Target, a DNA-binding helix-turn-helix protein from Eubacteriales: MQENFKENLKTLRKENNFSQKDLAEKLNTTVKTISHWETGYSEPSISQIIELCEVFAVNPDELLLKS

Starting antibody Fv: VH: EVQLVESGGGLVQPGGSLRLSCAASGFTFSSSWMNWVRQAPGKGLEWVGEILGKKSGYTTHYAESVKGRFTISRDDSKNSLYLQMNSLKTEDTAVYYCAREPLKTLRPKNPNDYKSPWGQGTTVTVSS VL: DIVMTQTPLSLSVTPGQPASISCKSSQSLATDDDVILLNWVLQKPGQSPQRLIYELSNRDSGVPDRFSGSGSGTDFTLKISRVEAEDVGVYYCMQDYGATTFGQGTKLEIK

Folding the sequences together gives this model.
């Protein structure tokens, strides 16, 4: 699950042509936060997962599950 | 107006326990990531750990030197941060600071939410 | 853990003169999009620490523009263009790329 999330997040961000800064601004957070998610140092909360799904216009399975 | 005040320090024997508190005011506490940082006498700063905000699920991380012995918690209804220290060692002797990592937004509602305050510290002495 | 190494550990500067403090990390602090998670913290005598610089080069609110941060890869520098008496204290570099770690500190004094 955690390995899928960090890889899926990075893939979705790049497919949408978002820098980590762009994504941080959309989520009202920091580049540090996005970087920590993409390296696996931290995980988002359920509420942040919902926000990510809205930003990328995807269902949770595209973010959380093996693709 | 922005304030962090640590309390609960004191003298304790090795193997003992102590609970530190940090009272916060003047900024949006529930969204803030909070840190504990310590400074041994005559030494530099050492990060102890962090607790993330409500939106981030209150996730905690700890320095290896304190993992399994220290626990960070918070009570957003009281604007308070806590550090529970168990199995204390002489090398835990330090001034303990709480510090806020600011919420970085384009348009924060509270101008104090840009600020990165540290408290004045509370002294913990672990000695026989 | 990421090791942060500062040089010099002590620095004496004549008022009005520039000062430069170096910090080296044991690994890159750059995110995938080349944002560098390197910060500078000052602890003035008898005071709590305060952050000066975040994400390599951004000054915190209220920090004078005589303070500037720069660097690349694993080598970072804090510069003070003209040192004033209020600048005395201990300067720490600090990374939050992973679990936060600090450099040993550089004590700045006025001679």
């Amino acid at each position: 699950m955690q390995e899928n999330f960090k890889e899926n997040l990075k893939t979705l961000r790049k497919e949408n042509n978002f820098s980590q800064k762009d994504l941080a601004e959309k989520l009202n957070t920091t580049v540090k936060t996005i970087s920590h998610w993409e390296t696996g140092y931290s995980e988002p909360s359920i509420s942040q997962i919902i926000e990510l799904c809205e930003v990328f216009a995807v269902n949770p399975d595209e973010l959380l599950l093996k693709s | 107006e922005v304030q962090l005040v640590e309390s609960g320090g004191g003298l304790v024997q090795p193997g003992g326990s102590l609970r530190l508190s940090c009272a916060a005011s003047g900024f949006t506490f529930s969204s803030s990531w909070m840190n504990w940082v310590r400074q041994a006498p005559g030494k530099g700063l050492e990060w102890v750990g962090e607790i993330l905000g409500k939106k981030s699920g209150y996730t905690t991380h700890y320095a290896e030197s304190v993992k399994g012995r220290f626990t960070i918690s918070r009570d957003d209804s009281k604007n308070s941060l806590y550090l529970q220290m168990n199995s204390l060692k002489t090398e835990d002797t330090a001034v303990y600071y709480c510090a806020r990592e600011p919420l970085k937004t384009l348009r924060p509602k509270n101008p104090n939410d840009y600020k990165s305050p540290w408290g004045q510290g509370t002294t913990v002495t672990v000695s026989s | 853990d990421i090791v942060m190494t500062q040089t010099p550990l002590s620095l004496s500067v004549t008022p009005g003169q520039p000062a430069s403090i170096s910090c080296k990390s044991s690994q890159s602090l750059a995110t995938d999009d080349d944002v560098i998670l390197l910060n500078w913290v000052l602890q003035k005598p008898g005071q709590s620490p305060q952050r000066l610089i975040y994400e390599l080069s951004n000054r915190d609110s209220g920090v004078p523009d005589r303070f500037s941060g720069s660097g690349s890869g694993t080598d970072f520098t804090l510069k003070i263009s003209r040192v004033e008496a209020e600048d005395v204290g201990v300067y720490y570099c600090m990374q939050d790329y992973g679990a936060t770690t600090f450099g040993q500190g550089t004590k700045l004094e006025i001679k």

The site ran from a basic patch (K10, R13, K14), past Q20 and the N28 loop, along the helix bearing K32 and H36, to Y41 and Q48. Numbering is sequential along each chain; binder residues are marked heavy or light, and unmarked residues belong to the target. All structures and outcomes were model predictions, untested by experiment.

## Candidate 1

Heavy E101M and light L37N changed two residues lying against K32, the glutamate also forming a salt bridge with it. In short, binding was likely worse. The complex could not be modelled reliably, but removing both a countercharge and a hydrophobic neighbour plausibly left the lysine poorly accommodated.

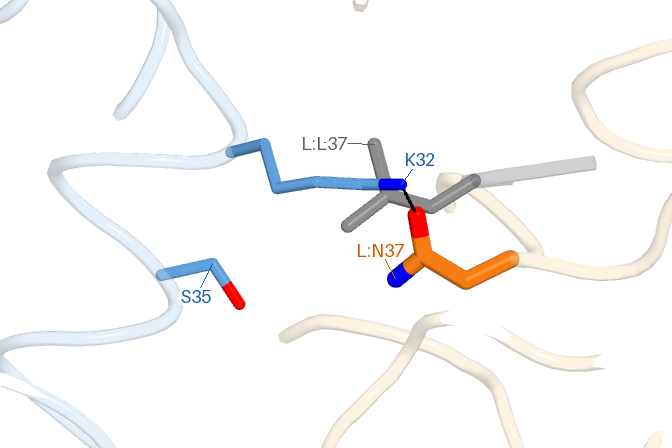
Light L37N beside K32 and S35, with the old side chain gray, the new one orange and target residues blue. Throughout, dashed lines are the polar contacts of just the one model drawn; some don't hold up in repeat predictions, and the text doesn't count them.

## Candidate 2

Heavy S56R and heavy G57S replaced a serine hydrogen-bonded to Q48 and a glycine grazing S45. Predicted binding deteriorated relative to the starting design. No dependable structure emerged to show which change was responsible.

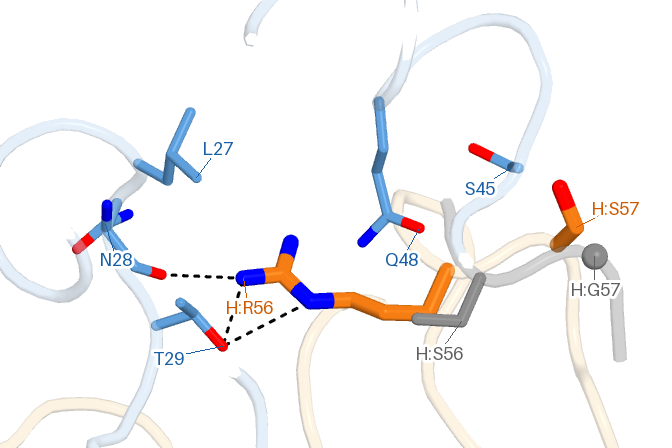
Heavy S56R and G57S near T29, S45 and Q48.

## Candidate 3

Heavy T105L and light A99I enlarged residues resting on N28 and Y41, respectively. Their computed effect was to reduce binding. The binder's placement was uncertain, so crowding by the bulkier side chains remained a conjecture.

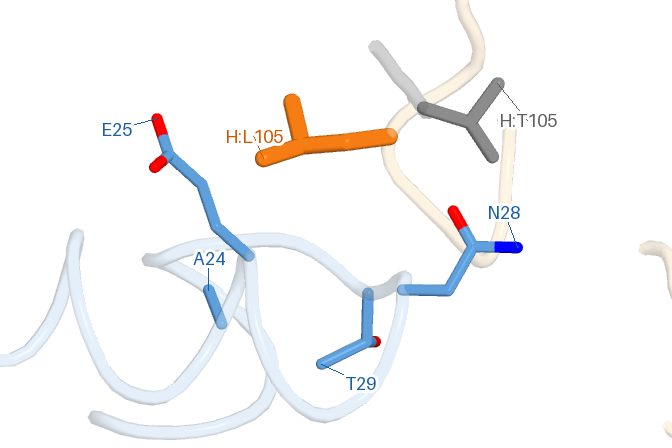
Heavy T105L near E25 and N28.

## Candidate 4

Light D96T and light Y97F altered two CDR-L3 residues whose backbones hydrogen-bonded to H36. The aspartate also lay against K32 and formed a salt bridge with it. The result was likely better binding, and this became the working design.

Both backbone bonds survived, light T96 still touched K32, and light F97 gained packing against T39. Heavy K55 and light D33 added hydrogen bonds to the backbones of N28 and K21, respectively. These gains may have outweighed the lost salt bridges (light D96 to K32, light D33 to R13) and the lost contact of heavy T105 with N28.

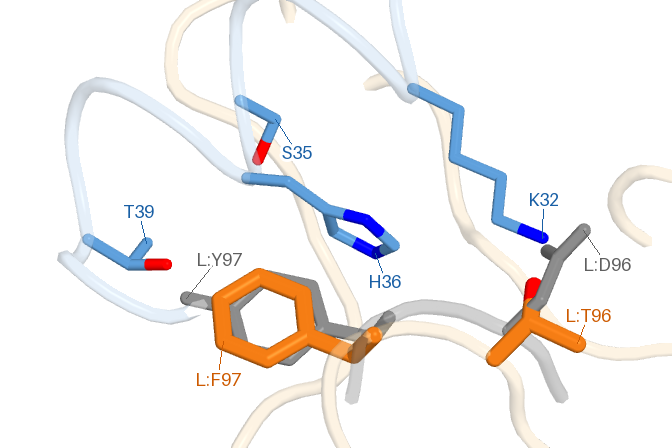
Light D96T and Y97F with K32, H36 and T39.

## Candidate 5

Heavy S56Y replaced a serine that now only brushed S45 and Q48, while light D32E lengthened an acid paired with K10, R13 and K14. Predicted binding improved greatly, and both changes were carried forward.

Heavy Y56 hydrogen-bonded to T29 and lay against T33 and Q48. Light E32 kept the aspartate's contacts, although light T31 and light D33 each lost a hydrogen bond to Q20. The changes were not separated, but the new contacts suggested that the tyrosine filled space the serine could not reach.

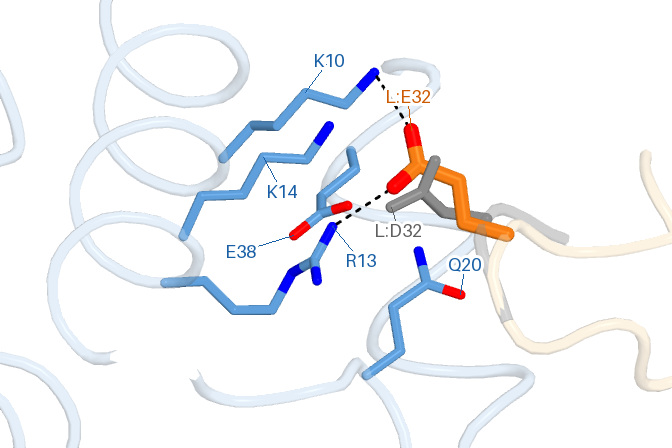
Light D32E among K10, R13, K14, Q20 and E38.

## Candidate 6

Heavy Y56I and light F97V removed two aromatic residues, the first contacting T29, T33 and Q48, the second H36 and T39. The pair sharply reduced modelled binding and was discarded. No reliable complex was obtained; the shorter, branched side chains probably could not cover the same surfaces, and isoleucine lacked the hydroxyl to bond with T29.

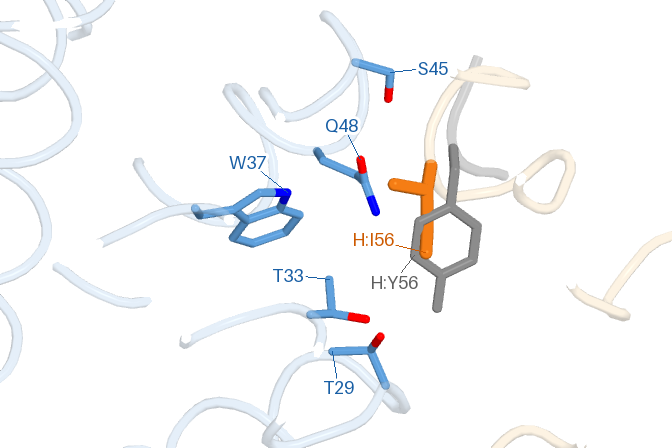
Heavy Y56I near T29, T33, W37 and Q48.

## Candidate 7

Heavy S116A changed a CDR-H3 residue with no persistent target contact, and light E32D restored aspartate opposite K10, R13 and K14. Better binding was predicted, and both entered the working design.

Heavy A116 also stayed off the target. Light D32 retained the salt bridges, while light T31 and light D33 recovered their bonds to Q20. The shorter acid may have seated CDR-L1 better, though an indirect effect of the alanine remained possible. This also pointed to heavy Y56 as the source of the gain in candidate 5.

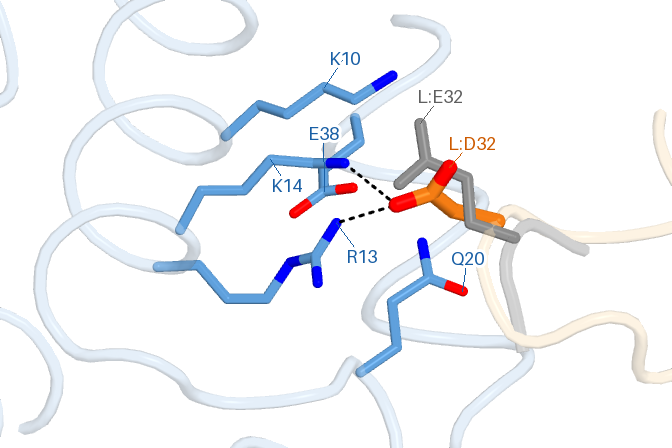
Light E32D facing K10, R13, K14 and Q20.

## Candidate 8

Light T31I and light V35K changed two residues touching target V31; the threonine also met S35 and hydrogen-bonded to Q20. Expected binding deteriorated severely, and neither was kept. The geometry was unresolved, but losing a hydroxyl and placing a charge against a hydrophobic valine were both plausible costs.

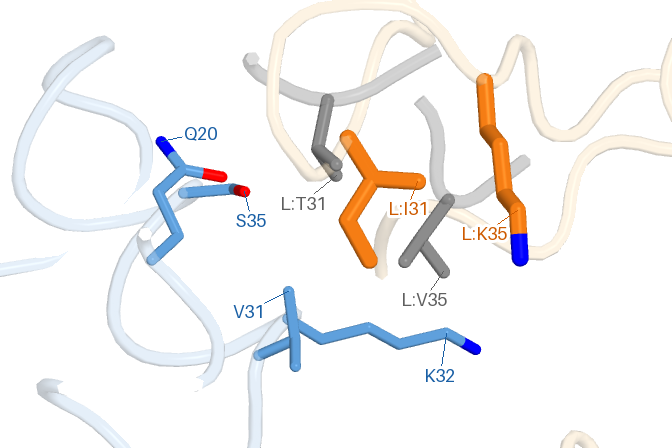
Light T31I and V35K near target Q20, V31 and S35.

## Candidate 9

Heavy T105S trimmed a residue resting on N28, and light T31R replaced the threonine contacting Q20, V31 and S35. Together they cut predicted binding substantially and were dropped.

Heavy S105 hydrogen-bonded to N28, whereas light R31 sat near the similarly charged K10, and light D32 lost its hold on R13 and Q20. New salt bridges, from heavy E50 to K32 and light D34 to K10, did not compensate. Arginine's bulk and charge may have displaced the loop.

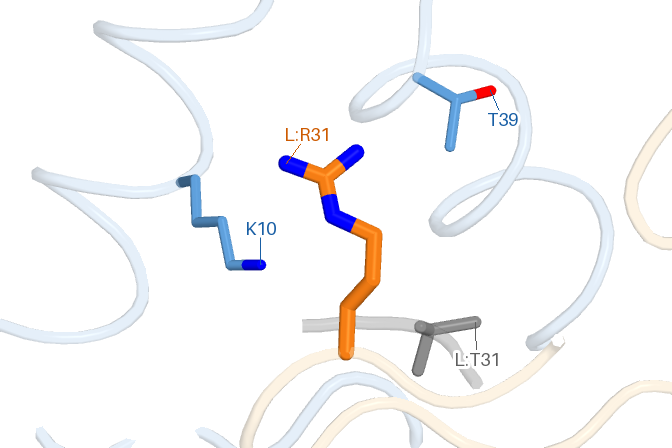
Light T31R with K10 and T39, the old binder superimposed on the new pose.

## Candidate 10

Heavy L106I and heavy R107S changed residues lying against E25 and N28, respectively. Binding was likely unchanged, so the working design stood. Heavy I106 still met E25, but neither heavy S107 nor heavy T105 maintained packing with N28, suggesting that those contacts contributed little.

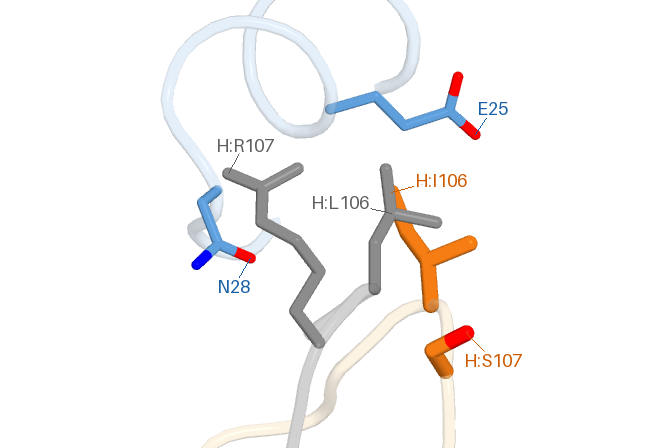
Heavy L106I and R107S beside E25 and N28.

## Candidate 11

Heavy L52T and heavy L106Y replaced one leucine skimming S42 and another resting on E25. Computed binding deteriorated, and the pair was set aside.

Heavy T52 made no lasting contact. Heavy Y106 spread over K21, A24 and E25, and its backbone and that of heavy R107 bonded to N28. These added contacts did not explain the decline.

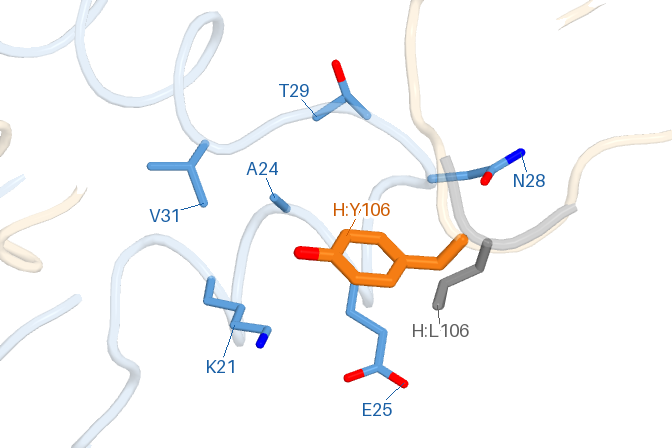
Heavy L106Y with K21, A24, E25 and N28.

## Candidate 12

Heavy E50K reversed the charge of a residue hydrogen-bonded to Y41, and heavy T59L replaced one grazing S42. The modelled effect was a large loss of binding, and neither was retained. No trustworthy structure resulted, though the lysine may have disrupted the Y41 bond or repelled K32.

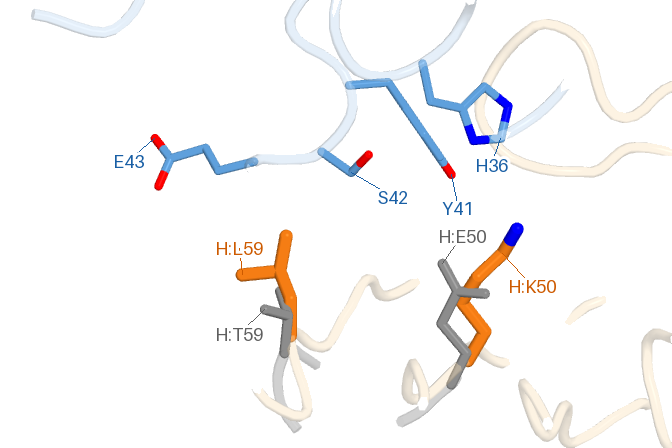
Heavy E50K and T59L near H36, Y41 and S42.

## Candidate 13

Light D33S removed an aspartate that touched S19 and hydrogen-bonded to the backbones of Q20 and K21; light A99L enlarged the alanine against Y41. Much worse binding was predicted, leaving the working design in place.

Light S33 merely rested on K21, and light L99 scarcely reached Y41. Y41 also lost its bond to heavy E50 and its packing with heavy H61, and light T31 lost its bond to Q20. Despite some new CDR-L1 contacts, both regions appeared disturbed. As in candidate 3, bulk at light position 99 may have fitted poorly.

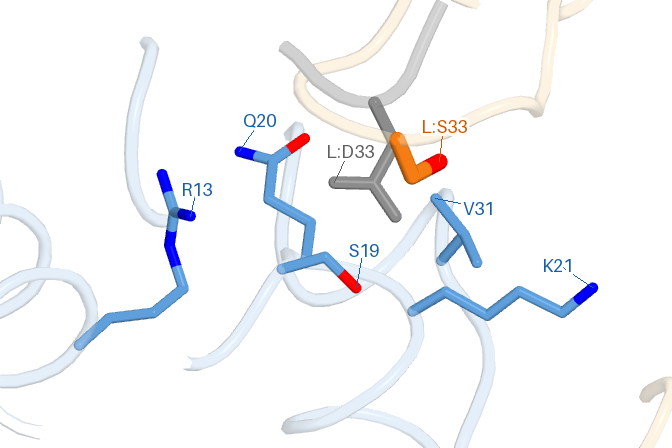
Light D33S beside S19, Q20 and K21.

## Candidate 14

Light D32G deleted the side chain bridging K10, R13 and K14, while light G98A added a methyl to a residue brushing H36 and Y41. Predicted binding declined, and the changes were not adopted.

Light A98 settled against Y41, but light G32 kept only its backbone bond to Q20, and light T31 lost its own bond there. Leaving the basic patch without its acid was the likelier cause.

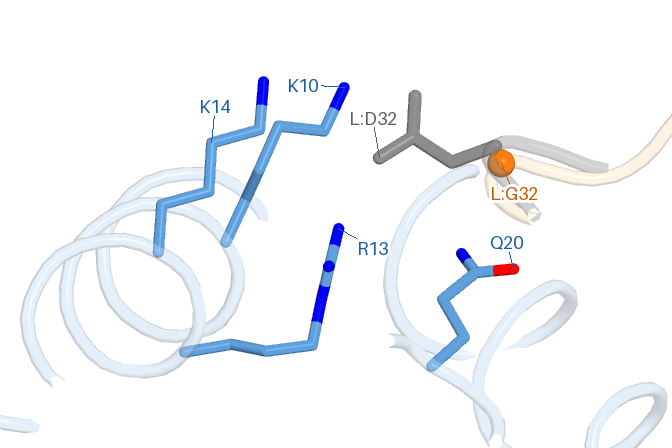
Light D32G with K10, R13, K14 and Q20.

## Candidate 15

Heavy R107N replaced the arginine on N28, and light G98L the glycine bordering H36 and Y41. They left expected binding about as it was and were not carried forward. Heavy N107 had no stable contact, while light L98 leaned on Y41. Both positions seemed tolerant, although opposing effects could have cancelled.

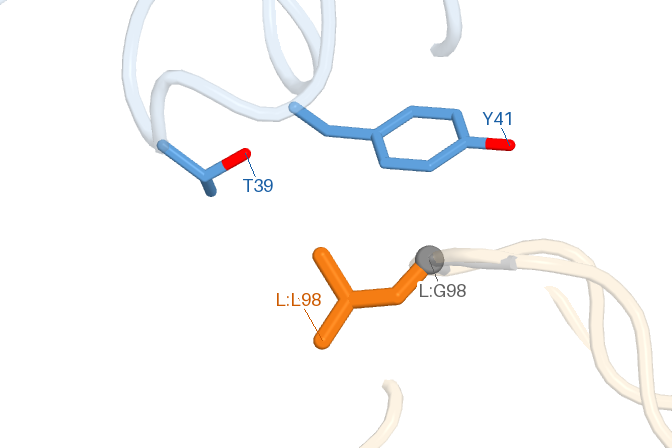
Light G98L beside T39 and Y41.

## Candidate 16

Heavy G57L enlarged the glycine near S45, and light L37D put an acid in place of the leucine against K32. Binding was likely far worse, and the pair was rejected. No clear binding mode emerged. Read alongside candidates 1 and 2, this suggested that K32 preferred a hydrophobic neighbour here, that CDR-H2 needed its glycine, or both.

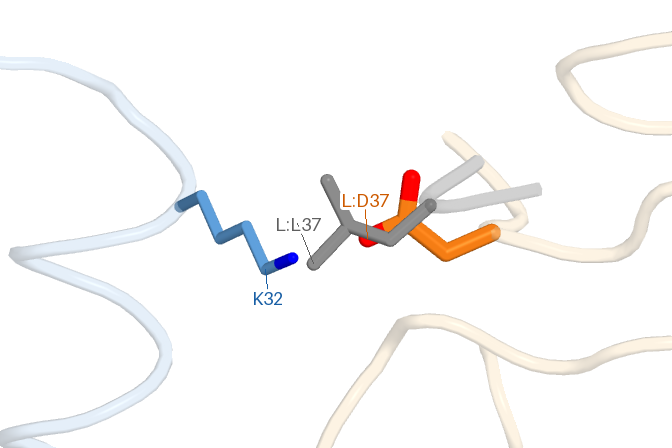
Light L37D beside K32.

## Overall design

Candidate 7 was the best, with far better predicted binding than the start and a confidently modelled interface. It carried heavy S56Y, heavy S116A, light D96T and light Y97F.

Final sequence: VH: EVQLVESGGGLVQPGGSLRLSCAASGFTFSSSWMNWVRQAPGKGLEWVGEILGKKYGYTTHYAESVKGRFTISRDDSKNSLYLQMNSLKTEDTAVYYCAREPLKTLRPKNPNDYKAPWGQGTTVTVSS VL: DIVMTQTPLSLSVTPGQPASISCKSSQSLATDDDVILLNWVLQKPGQSPQRLIYELSNRDSGVPDRFSGSGSGTDFTLKISRVEAEDVGVYYCMQTFGATTFGQGTKLEIK

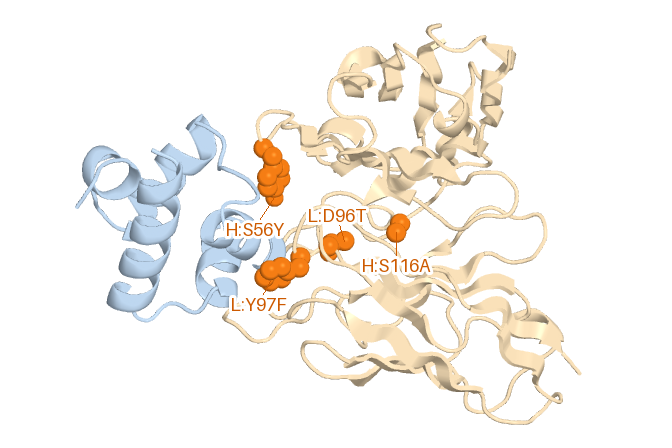
The final complex, target pale blue and binder pale orange, with side chains differing from the start as orange spheres.

The predictions favored tyrosine at heavy 56, spanning T29, T33 and Q48, and short polar residues in CDR-L1: light D32 for the basic patch, with light T31 and light D33 bonding around Q20. K32 was best served by acidic heavy E101, hydrophobic light L37 and neutral light T96. Light F97 covered T39, light V35 met target V31, and heavy E50, heavy H61 and small light A99 surrounded Y41.

Because changes came in pairs, these preferences remained inferences. Heavy 107 and light 98 appeared permissive. The predictions argued against positive charge at heavy 50, light 31 or light 35, added bulk at heavy 57 or light 99, polar replacements for light L37, and loss of the aromatic rings at heavy 56 and light 97 or the acids at light 32 and 33.